A minibinder against an iron-chelate-transporting ATPase

The target, an iron-chelate-transporting ATPase from Syntrophaceticus schinkii, or possibly one domain of it: MELINSGPTVYVLGGAGSGAPLYRFLNKCGFSIMTGVLHENDIDYHVGKALGARVIGEKAFEEISDQSFNKAVLLSQQVPYIVESGYPVGSFNRRNVDLTRHLLAYDKVIYSLRSSEEAGMLYGKDSAKMVFCPNYSNLLKKLKKYIP

The starting binder, a 93-residue miniprotein: MNEESRRLFAAMDPSDKRFVIHLVEEVIETDNLKLLKVVAKDFKAGEDLFDPDDPFYDDSMVEFLELLVEEFGNDENPREGLADILKELRERQ

Co-folded model of the target and the binder:
Amino acid sequence: MELINSGPTVYVLGGAGSGAPLYRFLNKCGFSIMTGVLHENDIDYHVGKALGARVIGEKAFEEISDQSFNKAVLLSQQVPYIVESGYPVGSFNRRNVDLTRHLLAYDKVIYSLRSSEEAGMLYGKDSAKMVFCPNYSNLLKKLKKYIP
Amino acid sequence: MNEESRRLFAAMDPSDKRFVIHLVEEVIETDNLKLLKVVAKDFKAGEDLFDPDDPFYDDSMVEFLELLVEEFGNDENPREGLADILKELRERQ
């Protein structure tokens, strides 16, 4: 069984271990999880797979291909929810910054666990389009109307 | 497994039990004890994001992972011991 939950899909913009507790939390809430554009060397690639998430990424020693990135753009635009962890940006998750910029330009609503100050440094004025959530309970309240 | 680890596993909800089993499988498959250590640390750090009133809050899994790291953190050849753990976890699931 590859799917753990039947609830709506959340696309997680994660990396560097910050996704692990977020995946667990969302999974317990009943969401299906998709995540992406992570190299195999990013720990959140493996945690996502262990939780049954659909992980879009590349094996170690390969750059994230444009094909994988474009797949992630297409799929993340189609899901009802986008959640950003407060991941530290590094070489194995860098394309998540580009994907976030794409989604903000597309006017997709992103629920973020970053501080607004960090988001401003990464995304500039477009960070004003984000919905900032200080903790998991706050995030759940904003998503909960779509979970039975 | 020791008695405390068994107690912690028994207290987990089914999704946490599935996660622990899959994590141990991945650690064995990739021969990567660092994966276990980093995951345990990351889940511990994530506890600060839980509201005390969160109905899903439960630290049994975090405590279990910390015990597993303590047992295998200095083990030069943890694969057989982890395989024994995995067998027992599957039986107790």

The site centred on two target helices. One carried Ala20, Pro21 and Phe25 alongside the basic pair Arg24 and Lys28, and the other presented a largely nonpolar face of Ile43, His46, Val47, Ala50 and Leu51. Tyr136 and a loop around Gly17 completed the surface. The binder met it mainly with its second and third helices and the long loop after them.

None of these binders was made or tested, so all structures and outcomes are computed. Each design was compared with the template, the best sequence up to that point, and edits always refer to the binder.

The first design carried Asp16Asn + Asp42Glu + Leu49Glu, and its binding would probably be severely compromised. No reliable bound arrangement emerged, so only the old contacts could be read. In the binder, Asp16 had formed salt bridges with the target's Arg24 and Lys28, Asp42 had rested against target Gly17, and Leu49 had lain against target Tyr136, sharing a backbone hydrogen bond with it. Removing a paired charge and putting a carboxylate into a nonpolar contact could both be costly, but the blame could not be divided. The starting sequence stayed as the template.

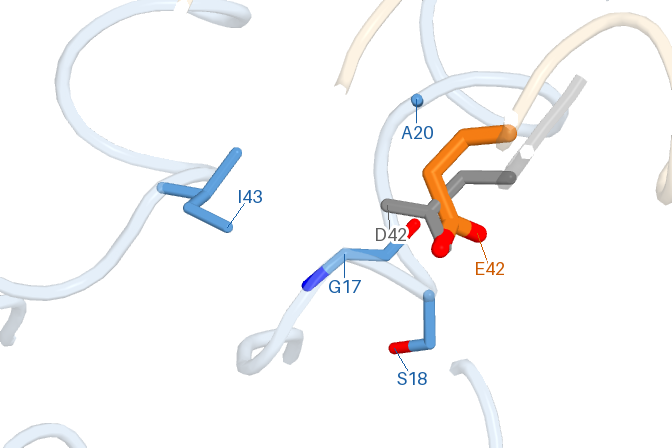
Asp42Glu beside target Gly17, Ser18, Ala20 and Ile43, with the old side chain in gray, the new one in orange and the target's residues in blue. Only one of the repeated predictions is pictured each time, with dashes for its possible hydrogen bonds; the discussion ignores those that don't recur across predictions.

For the binder carrying Phe50Tyr, predicted association was favored over the template. The phenylalanine in this loop had touched the target's Tyr136, and the tyrosine kept that contact while also reaching the target's Phe25. The added hydroxyl makes the side chain a little longer without sacrificing the ring, which plausibly helped it span the two aromatics. This design became the template.

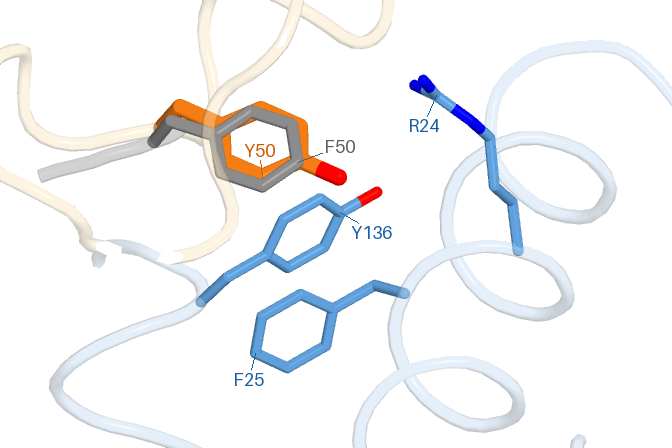
Phe50Tyr with target Arg24, Phe25 and Tyr136.

Carrying Asp13Gly + Leu35Phe + Leu49Ile, the binder was predicted to be greatly impaired in binding. Gly13 gave up the salt bridge to the target's Lys28. Phe35, in the third helix, touched target His46 as well as Ile43, while Ile49 stayed against target Tyr136 but lost the backbone hydrogen bond. The two missing polar links offered a reasonable explanation, although no edit was isolated. All three were dropped.

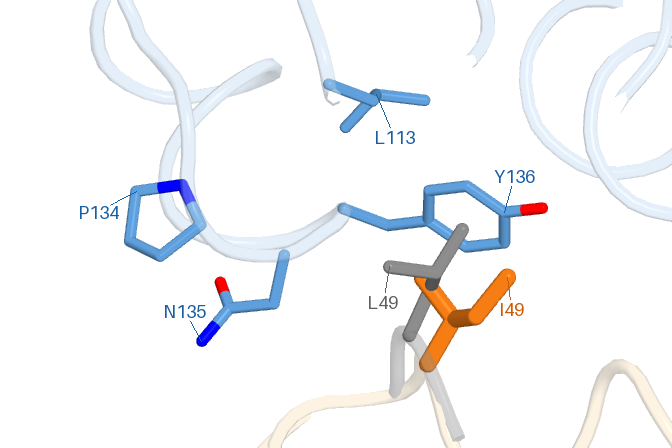
Leu49Ile with target Leu113, Pro134, Asn135 and Tyr136.

With Asp13Glu alone, binding would probably be compromised. Glutamate in this loop position formed a salt bridge to the target's Lys28 just as aspartate had, so the contacts did not explain the loss. A longer side chain may pay more to be held in place. Asp13 was retained.

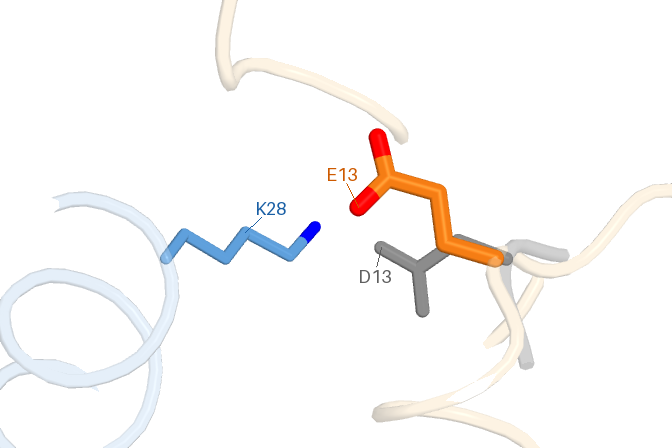
Asp13Glu with target Lys28.

For Glu26Lys, the modelled association was more favorable than the template's. Glu26, in the second helix, had hydrogen-bonded to the target's His46, whereas lysine simply lay against it. Elsewhere, the binder's Asp42 settled against target Ser18 and gained a hydrogen bond to its backbone. An exposed hydrogen bond competes with water and is often worth little, so the lysine's aliphatic stem and the better seating of Asp42 may have more than repaid it. Lys26 was carried forward.

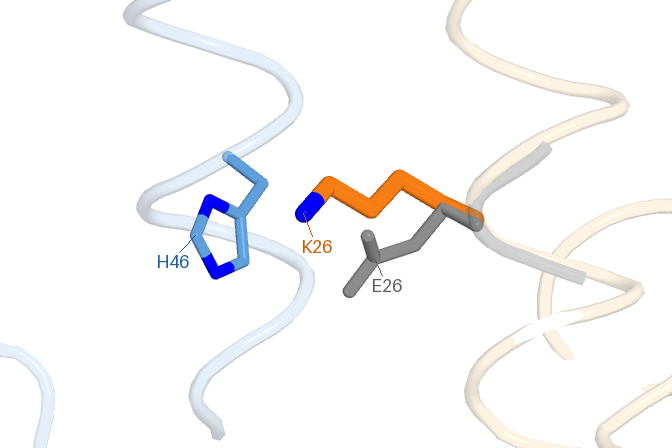
Glu26Lys with target His46.

Carrying Asp42Glu, this time by itself, the binder was impaired in predicted binding. Glutamate still touched the target's Gly17 but lost both the contact and the backbone hydrogen bond with Ser18. The binder's Phe56 also came away from target Phe25. A backbone partner has little freedom to adjust, so one extra methylene probably put the carboxylate out of register. The template kept its aspartate.

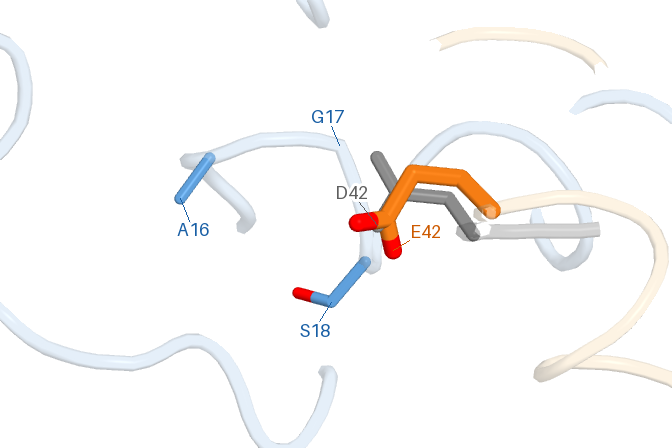
Asp42Glu with target Ala16, Gly17 and Ser18.

If Phe19Ala were made, binding would probably suffer. From the second helix, Phe19 had covered the target's Val47, Ala50 and Leu51, and alanine only grazed the last two. The hydrogen bond from the binder's Asp42 to target Ser18 disappeared as well. A methyl group was apparently too small to cover this nonpolar patch, and the edit was discarded.

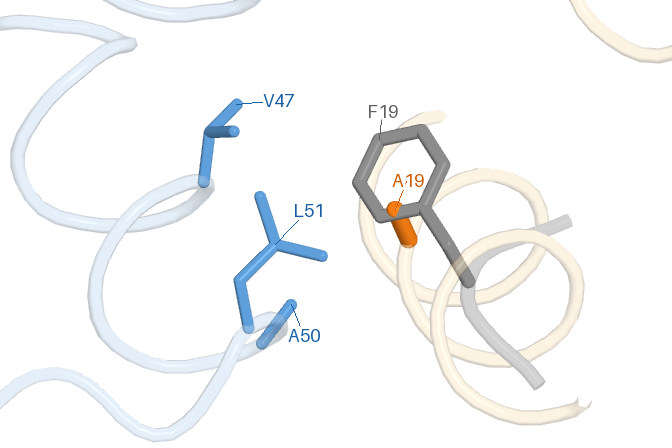
Phe19Ala with target Val47, Ala50 and Leu51.

For the binder with Gly46Val, computed association was disfavored relative to the template. Gly46, in the third helix, had only brushed the target's Pro21 and Tyr136. Valine made a real contact with Pro21, but the binder's Asp54 lost a hydrogen bond to target Ser137. The branched side chain may have wedged the neighbouring loop away, so that an added contact brought a net loss. Glycine stayed.

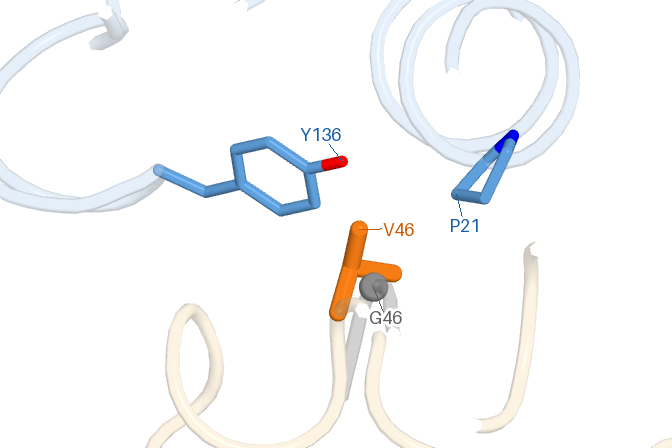
Gly46Val with target Pro21 and Tyr136.

Carrying Phe56Thr, the binder was essentially unchanged in predicted binding. This loop phenylalanine had lain across the target's Phe25, Lys28, Cys29 and Leu140, while threonine made no persistent contact at all. The contacts alone would have suggested a loss, so the ring evidently contributed less than its footprint implied. The template was left as it was.

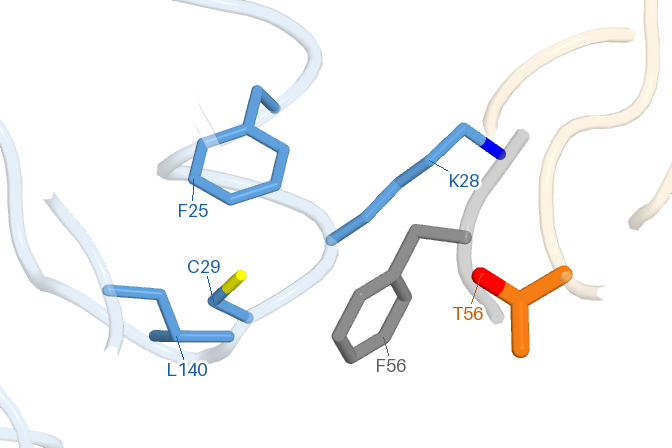
Phe56Thr with target Phe25, Lys28, Cys29 and Leu140.

With Asp16Gly + Phe19Leu, binding would probably be weakened. Gly16 lost the salt bridges to the target's Arg24 and Lys28, and Leu19 held on to target Val47 and Leu51 but not Ala50. The interface rearranged around them. The binder's Asp13 picked up target Arg24, and its Asp51 and Phe56 gained hydrogen bonds to target Ser137 and Lys28, respectively. Meanwhile, binder Lys26 left target His46 and binder Asp42 left target Ser18. The gains seemingly fell short of the losses, and neither edit was kept.

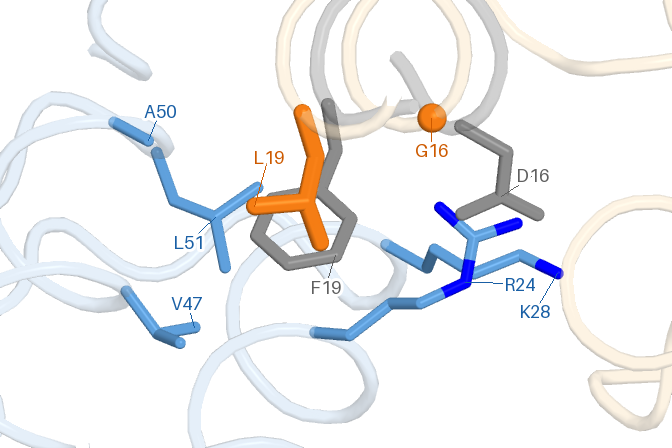
Asp16Gly + Phe19Leu with target Arg24, Lys28, Val47, Ala50 and Leu51.

For His22Asn + Phe56Ile + Asp59Pro, association was predicted to be favored over the template. Asn22, in the second helix, had less contact with the target's Ala50 than histidine had. Ile56 retained target Phe25, Lys28 and Cys29 but not Leu140, and position 59 had no lasting contact before or after. Nothing in these contacts accounted for the gain. Proline near the start of the fourth helix might have steadied the binder's backbone, but that was conjecture. The three edits entered the template together.

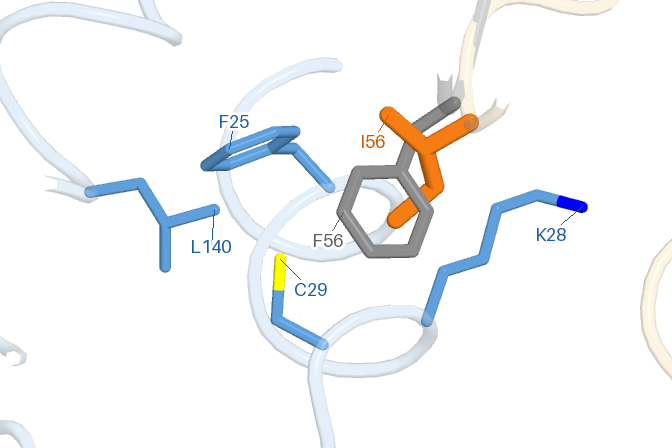
Phe56Ile with target Phe25, Lys28, Cys29 and Leu140.

Carrying Asp16Gln + Ile56Phe, the binder was expected to bind far more poorly. The complex could no longer be modelled with confidence. Glutamine removed the charge that had paired with the target's Arg24 and Lys28, and phenylalanine replaced the isoleucine lying against target Phe25, Lys28 and Cys29. Since earlier templates had accommodated Phe56, the loss of Asp16 was the likelier cause, though it was never tested alone. The design was set aside.

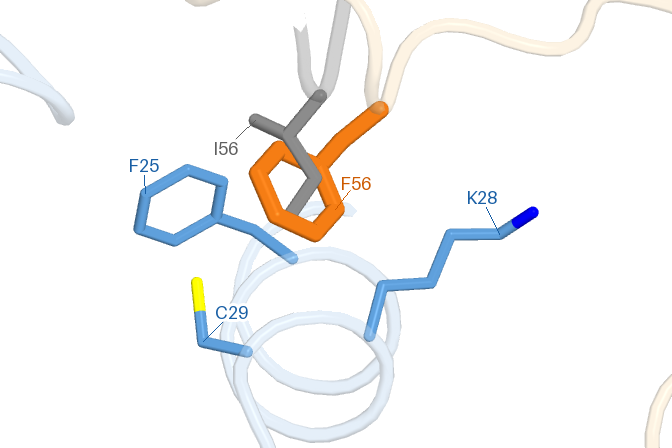
Ile56Phe with target Phe25, Lys28 and Cys29.

If Phe19Arg + Met61Phe were introduced, binding would probably be improved. Arg19 left the target's Val47 and Ala50 but kept Leu51, reached Leu3, Arg24 and Lys28, and hydrogen-bonded to Asn27. Phe61, in the fourth helix, lay against target Arg24 as methionine had. The binder's Arg18 and Asn22 also gained hydrogen bonds to the backbones of target Met1 and Ala50, respectively.

Arg19 did bring a positive charge close to the target's basic pair, but the binder's aspartates at 13 and 16 may have buffered it. Unlike alanine, arginine has a long stem to offer a nonpolar surface, and an aromatic ring at 61 is a natural partner for a guanidinium group. Either edit could have supplied the gain, and both passed into the template.

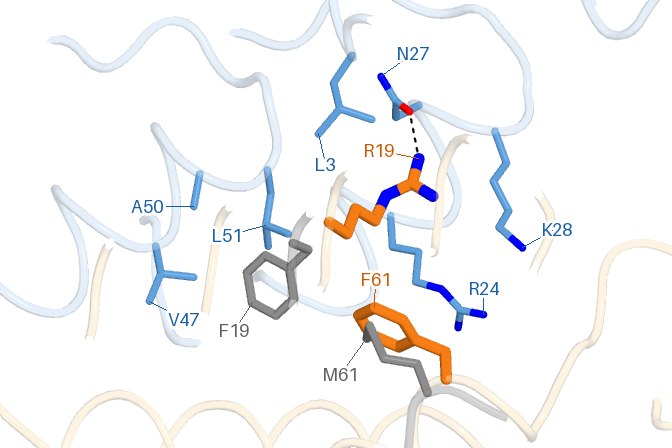
Phe19Arg + Met61Phe with target Leu3, Arg24, Asn27, Lys28, Val47, Ala50 and Leu51.

For the binder carrying Ser15Val, predicted association was on par with the template. At this edge of the second helix, serine had skimmed the target's Leu3 and Lys28, and valine skimmed Leu3 and Asn27. The binder's Arg18 lost its hydrogen bond to target Met1, and its Arg19 lost contact with target Lys28, which suggested that neither interaction was essential. The edit was not adopted.

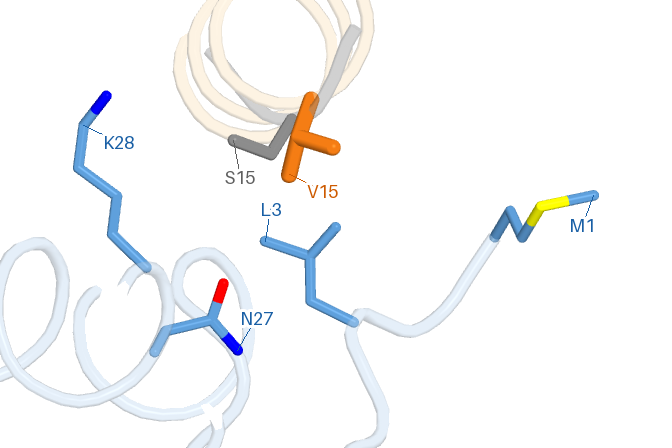
Ser15Val with target Met1, Leu3, Asn27 and Lys28.

Carrying Pro14Val + Gln93Val, the binder was about unchanged in modelled binding. Position 14 stayed clear of the target with either residue, and valine at the C-terminus lost only glutamine's glancing contact with target Met1. Both positions appeared too peripheral to matter, and the template stood.

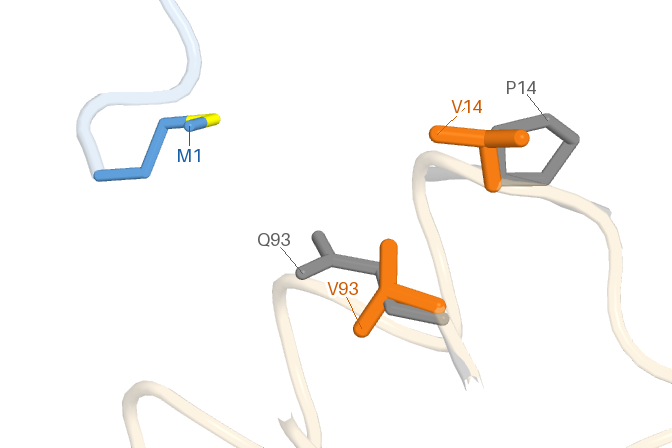
Pro14Val + Gln93Val with target Met1.

The best design overall therefore combined Phe19Arg + His22Asn + Glu26Lys + Phe50Tyr + Phe56Ile + Asp59Pro + Met61Phe. It had a confidently modelled interface and was predicted to bind far better than the starting binder.

Its sequence: MNEESRRLFAAMDPSDKRRVINLVEKVIETDNLKLLKVVAKDFKAGEDLYDPDDPIYDPSFVEFLELLVEEFGNDENPREGLADILKELRERQ

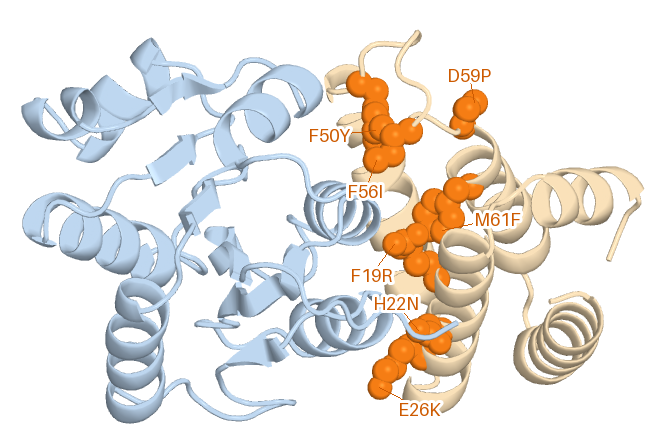
The whole final complex, with the target in pale blue, the binder in pale orange and the side chains that differ from the start as orange spheres.

The predictions favored a binder that met the target's Arg24 and Lys28 with aspartates at 13 and 16, and flanked Arg24 with nonpolar side chains, here Phe43 and Phe61. At the target's Tyr136 and Phe25, they favored the binder's Tyr50 bridging the two rings, with Leu49 and its backbone hydrogen bond alongside. Along the target helix from Ile43 to Leu51, the best model used the binder's Leu23, Leu35 and Val39, with Lys26 preferred to glutamate beside target His46. Position 19 did best with a long side chain, phenylalanine or, in company with Phe61, arginine. Position 56 was tolerant, and 14, 15 and 93 seemed to matter little.

The changes to avoid, on these predictions, were lengthening the binder's Asp13 or Asp42 to glutamate, putting valine in place of Gly46 and trimming position 19 to alanine. Every design that replaced Asp16 or Leu49 also fared worse, though always with other edits present, so both are best left in place.